# Minibinder variants against a pyridoxamine 5'-phosphate oxidase family protein

The target was a pyridoxamine 5'-phosphate oxidase family protein.

Target sequence: MKLTGVGNIVQIEGTCKEVLDKTEWVAIATCGESGPHLVATWGGYMRALKTEDSGILIIPAGYYNITEENLKKNPQVELLIASQKVQGTNTLGQGCCISGKGEVQTSGKYADLAKSKFSWARGALVITIEKINTQL

Starting minibinder sequence: LKRQKKRVARKIGKTVFVLQKLFGKINADPEEKGQLEPLMGIFQDLGKYDPEKLAKDTAGFSENGKEMARKFLELRDLVAEYARLTAEEKALQ

All structures and all effects of mutations described here were predicted by computation, not measured.

## Helix 1 and the target surface around W25 and A82

F17L/K21G/L46A probably improved binding over the starting design, according to the prediction, and this mutant became the current lead. Binder F17 had rested against target Q84, whereas L17 also reached target A82, G93 and Q94 and made a backbone hydrogen bond to Q84. Binder positions 21 and 46 only grazed the target before and after. Leucine may have fitted the patch better, but its effect was not separated from the other two mutations.

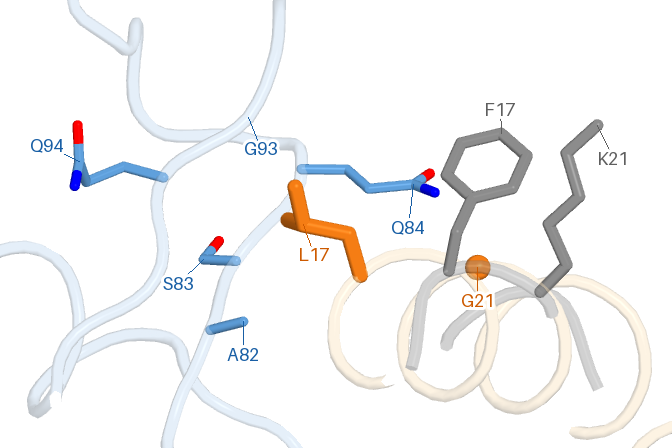
F17L and K21G near target A82, Q84, G93 and Q94, with old side chains in gray, new ones in orange and target residues in blue. Each close-up shows one of several predicted models, with close polar atoms joined by dashes; the text follows the consensus of the predictions, so the two can differ.

With L17A/F72K/A83Q in place, the target was predicted to be engaged far worse than by the current lead. The mutant could not be placed reliably, leaving only the old contacts to interpret. Binder L17 had covered the patch around target A82, while on helix 4, F72 had lain against target W25, L38, V39 and A40, and A83 against target P36. Shortening the leucine and putting a charge on a nonpolar surface were both plausible costs.

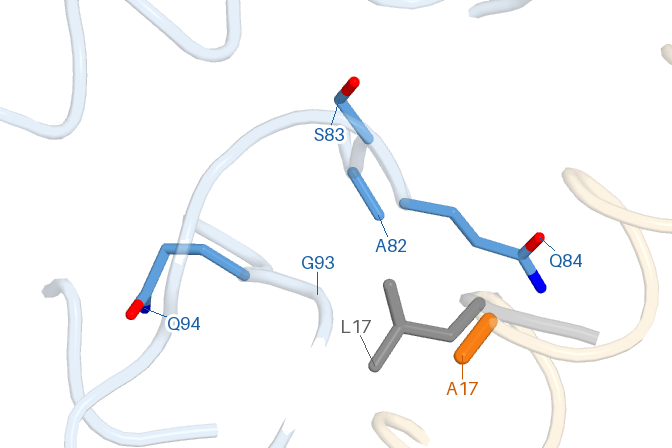
L17A overlaid on the earlier design's pose, beside target A82, Q84, G93 and Q94.

Evaluated V16W/Q20Y/R76F. This binder was predicted to bind far more weakly than the current lead, and its position on the target was uncertain. In the lead, binder Q20 hydrogen-bonded to target T23 and the backbone of target E24, W25 and A82. Binder V16 touched target L80 and A82, and binder R76 touched target L38. Tyrosine could hardly have reproduced the amide's bonds, and three new aromatic side chains may have crowded the interface.

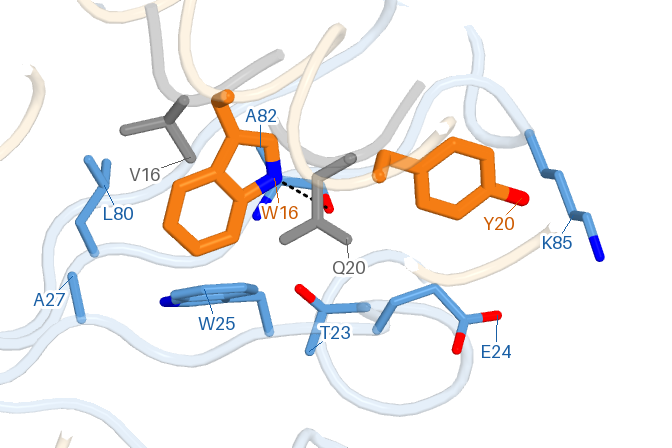
V16W and Q20Y with target T23, E24, W25, L80 and A82.

## Helices 1 and 2 around target W25 and W42

For the F23V/G47D variant, the modelled interface bound far better, and it became the current lead. Binder V23 kept the phenylalanine's contacts with target E24 and W42 and added target W25. On helix 2, D47 reached target I66, where glycine had made no consistent contact. Binder F43 also gained target W25, and binder M68 gained target W42. A closer fit around the two tryptophans was a possible explanation, though neither mutation could take the credit alone.

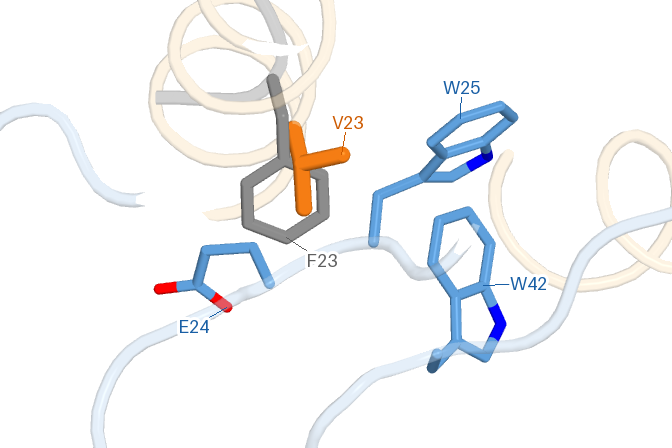
F23V beside target E24, W25 and W42.

The predicted outcome of L39R for engagement of the target was a large loss. Neither leucine nor arginine at this helix 2 position made a lasting target contact. Elsewhere, binder M40 and F43 lost their packing against target A40, and binder M68 left target W42, although new contacts appeared, including one between binder I12 and target L80. The effect seemed indirect: leucine may have supported the binder's own helix packing in a way that charged arginine could not.

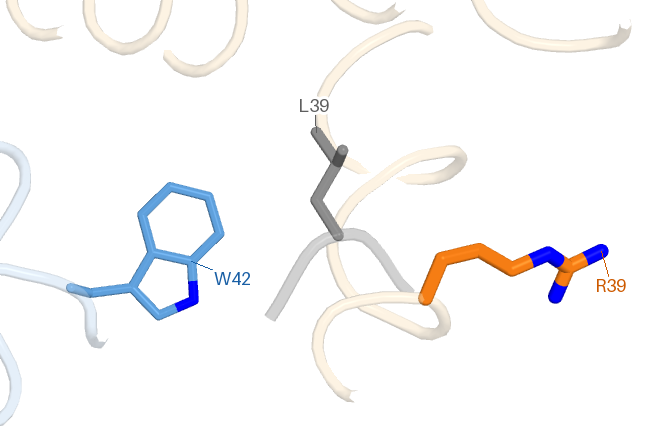
L39R shown with target W42.

Honestly, the L19Y/V23H/Q44E mutant looked like a large step backward in the prediction. Binder Y19 stayed against target W25, while H23 gained a hydrogen bond to target E24 but lost touch with W25. Binder E44 lay against target Y63 and Y64 without glutamine's hydrogen bond to the Y63 backbone. Glutamate adds a charge and lacks the amide's hydrogen bond donor, which may have mattered, as may the added polarity at position 23.

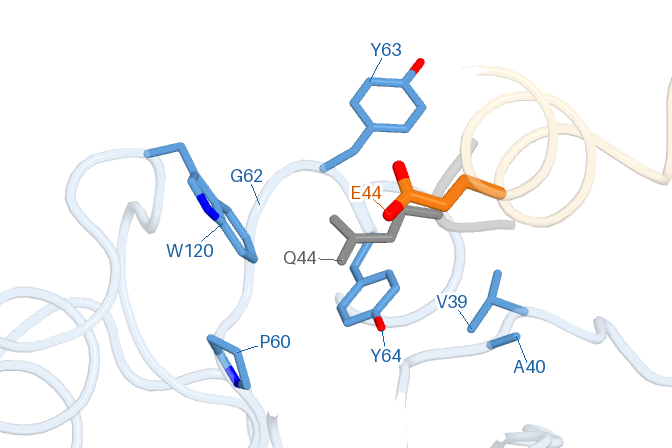
Q44E among target A40, G62, Y63, Y64 and W120.

L17A/F43Y/A83E probably impaired binding severely, as computed, and no dependable complex emerged. In the current lead, binder F43 sat against target W25, A40 and W42, with a backbone-to-backbone hydrogen bond to A40. An added hydroxyl might have fitted poorly there. Trimming binder L17 away from the target A82 patch, or placing glutamate against target P36, could equally have been responsible.

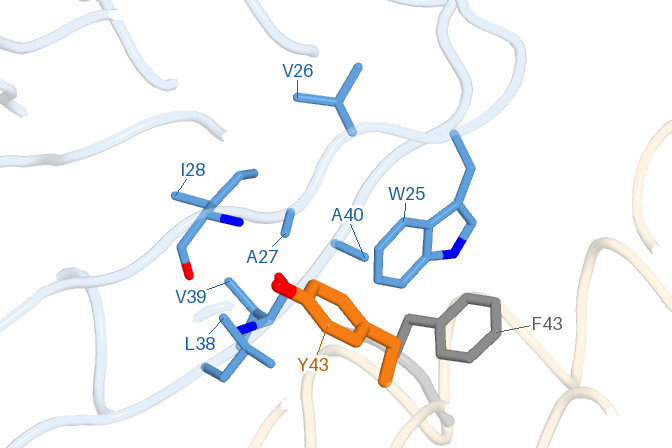
F43Y overlaid on the earlier design's pose, near target W25, L38, V39 and A40.

With L17F/V23F in place, modelled engagement was far worse than for the current lead, and the binder had no trustworthy placement. Both starting phenylalanines had returned, replacing L17 against target A82, S83, Q84 and G93, and V23 against target E24, W25 and W42. The two rings together may have been too bulky for helix 1 to settle in this background.

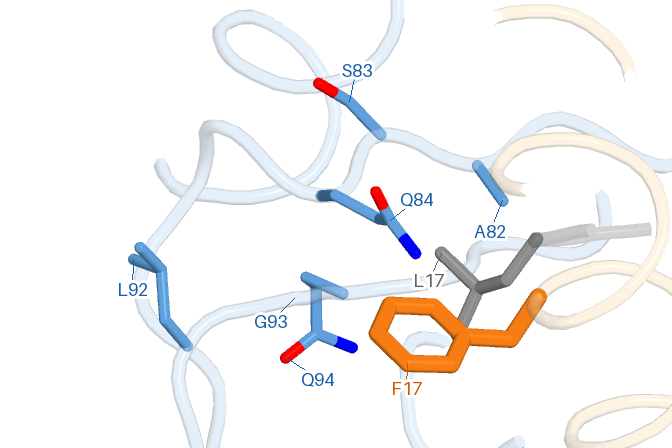
L17F beside target A82, S83, Q84 and G93.

## The target strand from E78 to S83 and its neighbors

Evaluated A9I/V16F/F43M. This binder was expected to bind more weakly than the current lead. Binder I9 reached target L136, and F16 spread beyond valine's partners, target L80 and A82, onto target W25, V26, A27 and I81. Binder M43, however, kept only target W25, giving up W42 and both the packing and the backbone hydrogen bond with A40. The extra contact on helix 1 may not have made up for a looser helix 2.

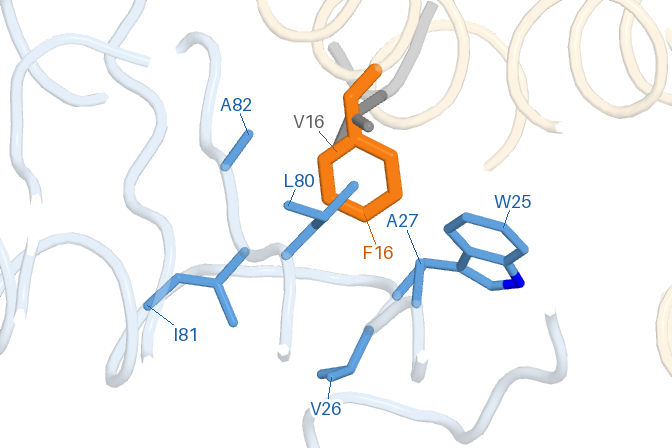
V16F with target W25, V26, A27, L80, I81 and A82.

For the Y82R variant, the interface was predicted to bind better, and it became the current lead. Tyrosine at this helix 4 position had no stable partner on the target, whereas arginine formed a salt bridge with target E78. Since the mutation came alone, the gain belonged to it, most likely through that charge pair. Smaller shifts accompanied it, with binder I12 meeting target L80 and binder L17 losing its backbone hydrogen bond to target Q84.

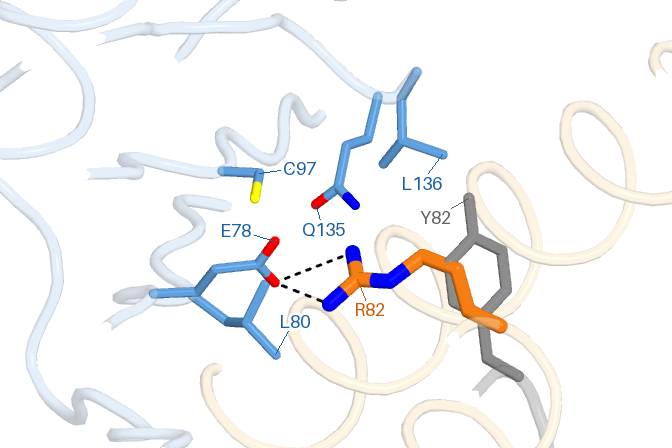
Y82R near target E78, L80, C97, Q135 and L136.

The computed outcome of L17F for engagement of the target was essentially no change, so the current lead kept leucine. Both side chains covered target A82, S83, Q84 and G93, and phenylalanine traded target L136 for Q94. The patch apparently accepted either hydrophobic residue in this background, which cautioned against crediting the first mutant's gain to F17L alone.

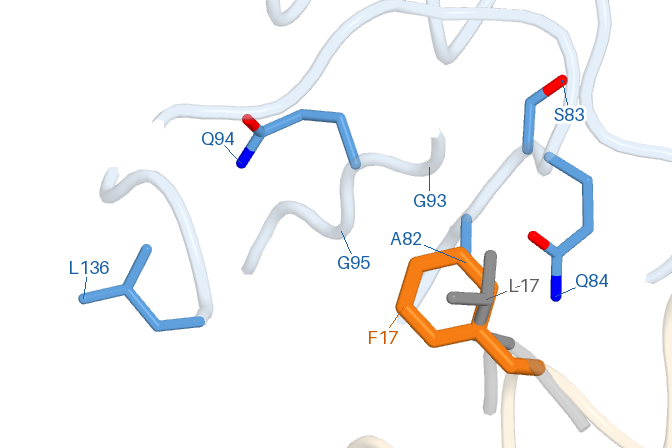
L17F among target A82, S83, Q84, G93, Q94 and L136.

## Target W25 and the edges of the site

The K14R/V23F mutant honestly looked like a wash in the prediction and was not carried forward. Binder position 14 only brushed target L136 with either residue, and F23 kept target E24 and W42 while losing W25. Phenylalanine had thus been tolerated at binder positions 17 and 23 in separate mutants carrying R82. The earlier loss with both rings could have reflected their combination or the absence of R82, and the contacts did not settle which.

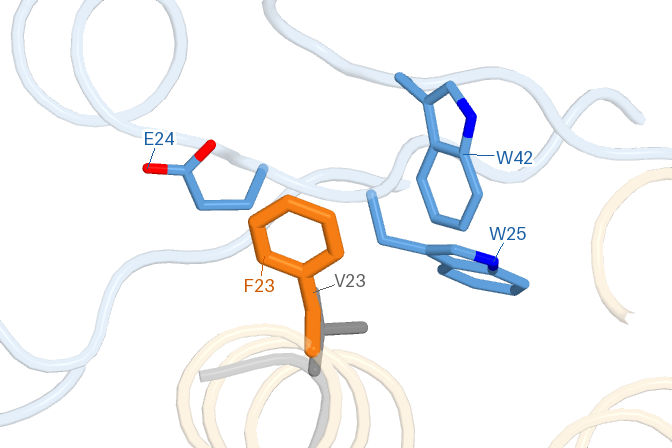
V23F beside target E24, W25 and W42.

F43H probably made no difference to modelled binding, and the current lead retained F43. Phenylalanine had touched target W25 and A40. Histidine lost A40 but stayed against W25 and hydrogen-bonded to it, while binder M68 slipped off that tryptophan. A flat ring with a new polar bond may have compensated for the lost nonpolar contact.

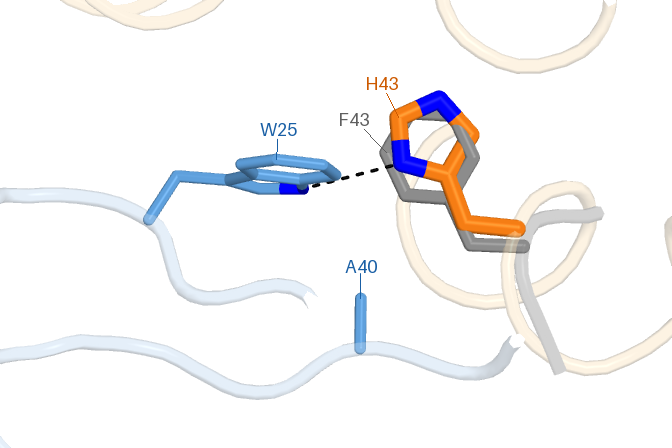
F43H with target W25 and A40.

With G13F/D47Q in place, the target was predicted to be engaged about as well as by the current lead, which stayed unchanged. Binder G13 had scarcely reached the target, whereas F13 lay across target Q94, G95 and L136. Binder Q47 touched target H37 but lacked the hydrogen bond that D47 made to it in this lead. The two effects may have cancelled, or both may have been small.

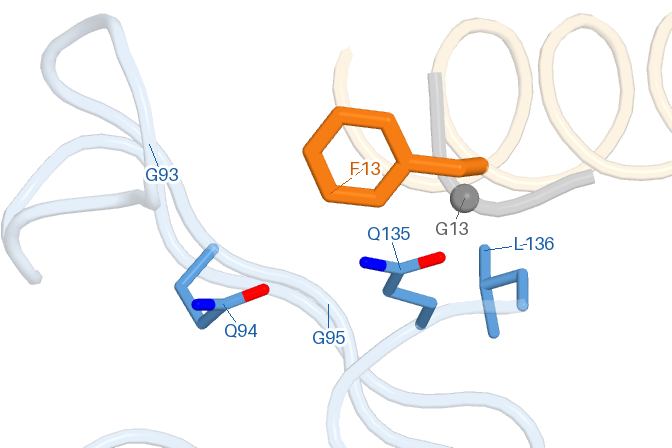
G13F near target Q94, G95, Q135 and L136.

Evaluated G24K/R84E. This binder was computed to bind about as strongly as the current lead and was set aside. Binder K24 made fuller contact with target E24 than glycine had, but it also came near the like charge of target K85, which may have offset any benefit. Binder position 84 had no regular target contact with either charge.

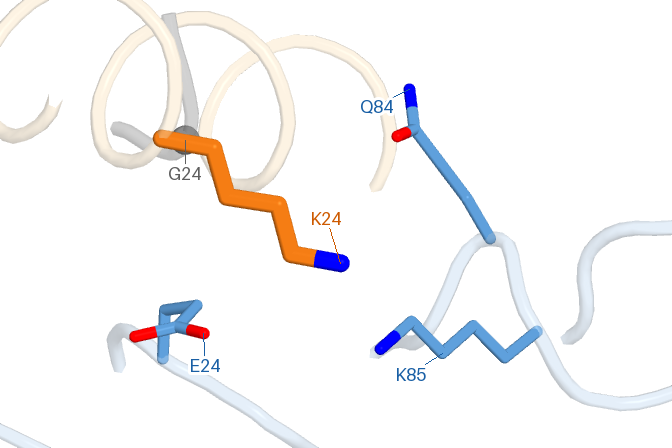
G24K beside target E24, Q84 and K85.

## Helix 4 and the center of the interface

For the L17Y/F72E variant, the predicted interface bound far worse, and no reliable arrangement of the complex was found. Binder F72 had covered target W25, L38 and V39, a nonpolar surface likely to suit glutamate as poorly as lysine. Both charged replacements came with a mutation at binder position 17, however, so a poor fit of tyrosine near target A82 and Q84 could also have contributed.

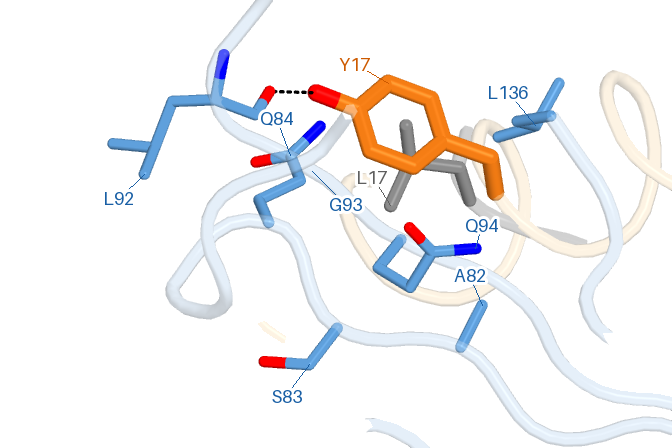
L17Y among target A82, S83, Q84, G93 and L136.

The outcome of F72Y for predicted engagement was no real change, and F72 stayed in the current lead. Tyrosine remained against target W25 and L38, lost V39, and hydrogen-bonded to the L38 backbone. This suggested that the site accepted a hydroxyl when the ring was preserved and the polar group had a partner.

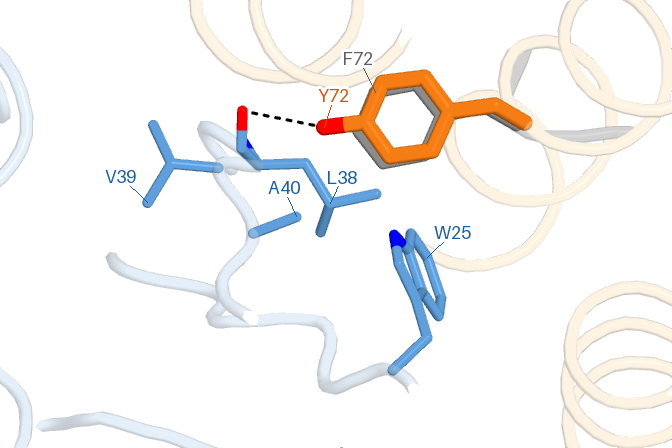
F72Y with target W25, L38, V39 and A40.

Honestly, the modelled Q20V/M40I/A83V mutant looked like a long step backward. Binder V20 kept only target A82, losing glutamine's contact with W25 and its hydrogen bonds to target T23 and the backbone of E24 and W25. Binder I40 held target T41 and W42 but not A40, and binder V83 still touched target P36. Losing the hydrogen bonds was the most evident explanation, although Q20V was not tested alone.

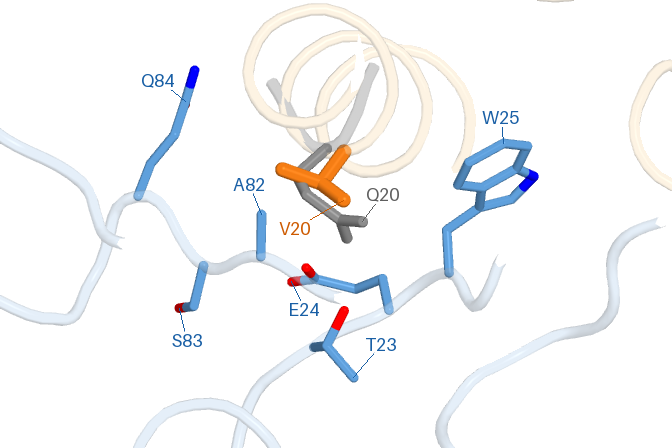
Q20V near target T23, E24, W25 and A82.

## The whole interface

The best design overall carried F17L/K21G/F23V/L46A/G47D/Y82R and was predicted to bind far better than the start, with a confidently modelled interface.

Final sequence: LKRQKKRVARKIGKTVLVLQGLVGKINADPEEKGQLEPLMGIFQDADKYDPEKLAKDTAGFSENGKEMARKFLELRDLVAERARLTAEEKALQ

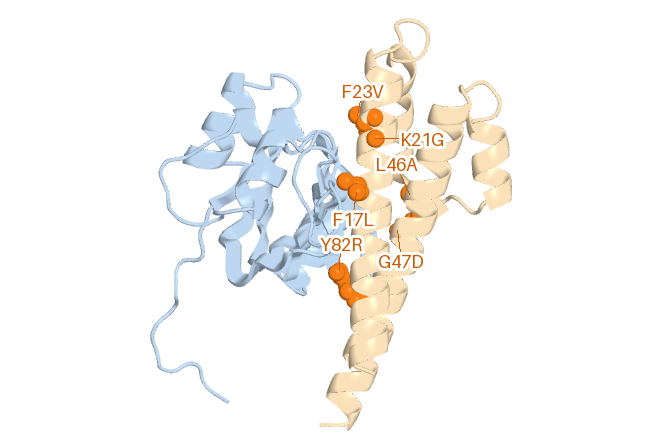
The whole final complex, with the target in pale blue, the binder in pale orange and side chains that differ from the start as orange spheres.

The predictions favored a largely nonpolar cover over target W25, supplied by binder L19, V23, F43, M68, F72 and L75. Around it, binder L36 and M40 met target W42, binder I12, V16 and L17 followed the target from L80 to Q84, and small residues at binder positions 79, 80 and 83 met target P36. Position 17 did well with leucine or phenylalanine and position 23 with valine, although phenylalanine was tolerated there once. Rings suited position 43 (phenylalanine or histidine) and position 72 (phenylalanine or tyrosine).

Among polar binder residues, the predictions favored glutamine at 20 and 44, where it bonded to the target backbone, and arginine at 82 opposite target E78, the only gain traced to a single mutation. Aspartate at 47 bonded to target H37 but appeared replaceable.

The clearest thing to avoid was arginine at binder position 39, even though it made no steady contact with the target. On the weaker evidence of combined mutations, the predictions also disfavored a charge at 72, alanine or tyrosine at 17, replacement of Q20, glutamate at 44, larger residues at 16 or 83, and phenylalanine at both 17 and 23. Added contact alone was not enough to improve predicted binding.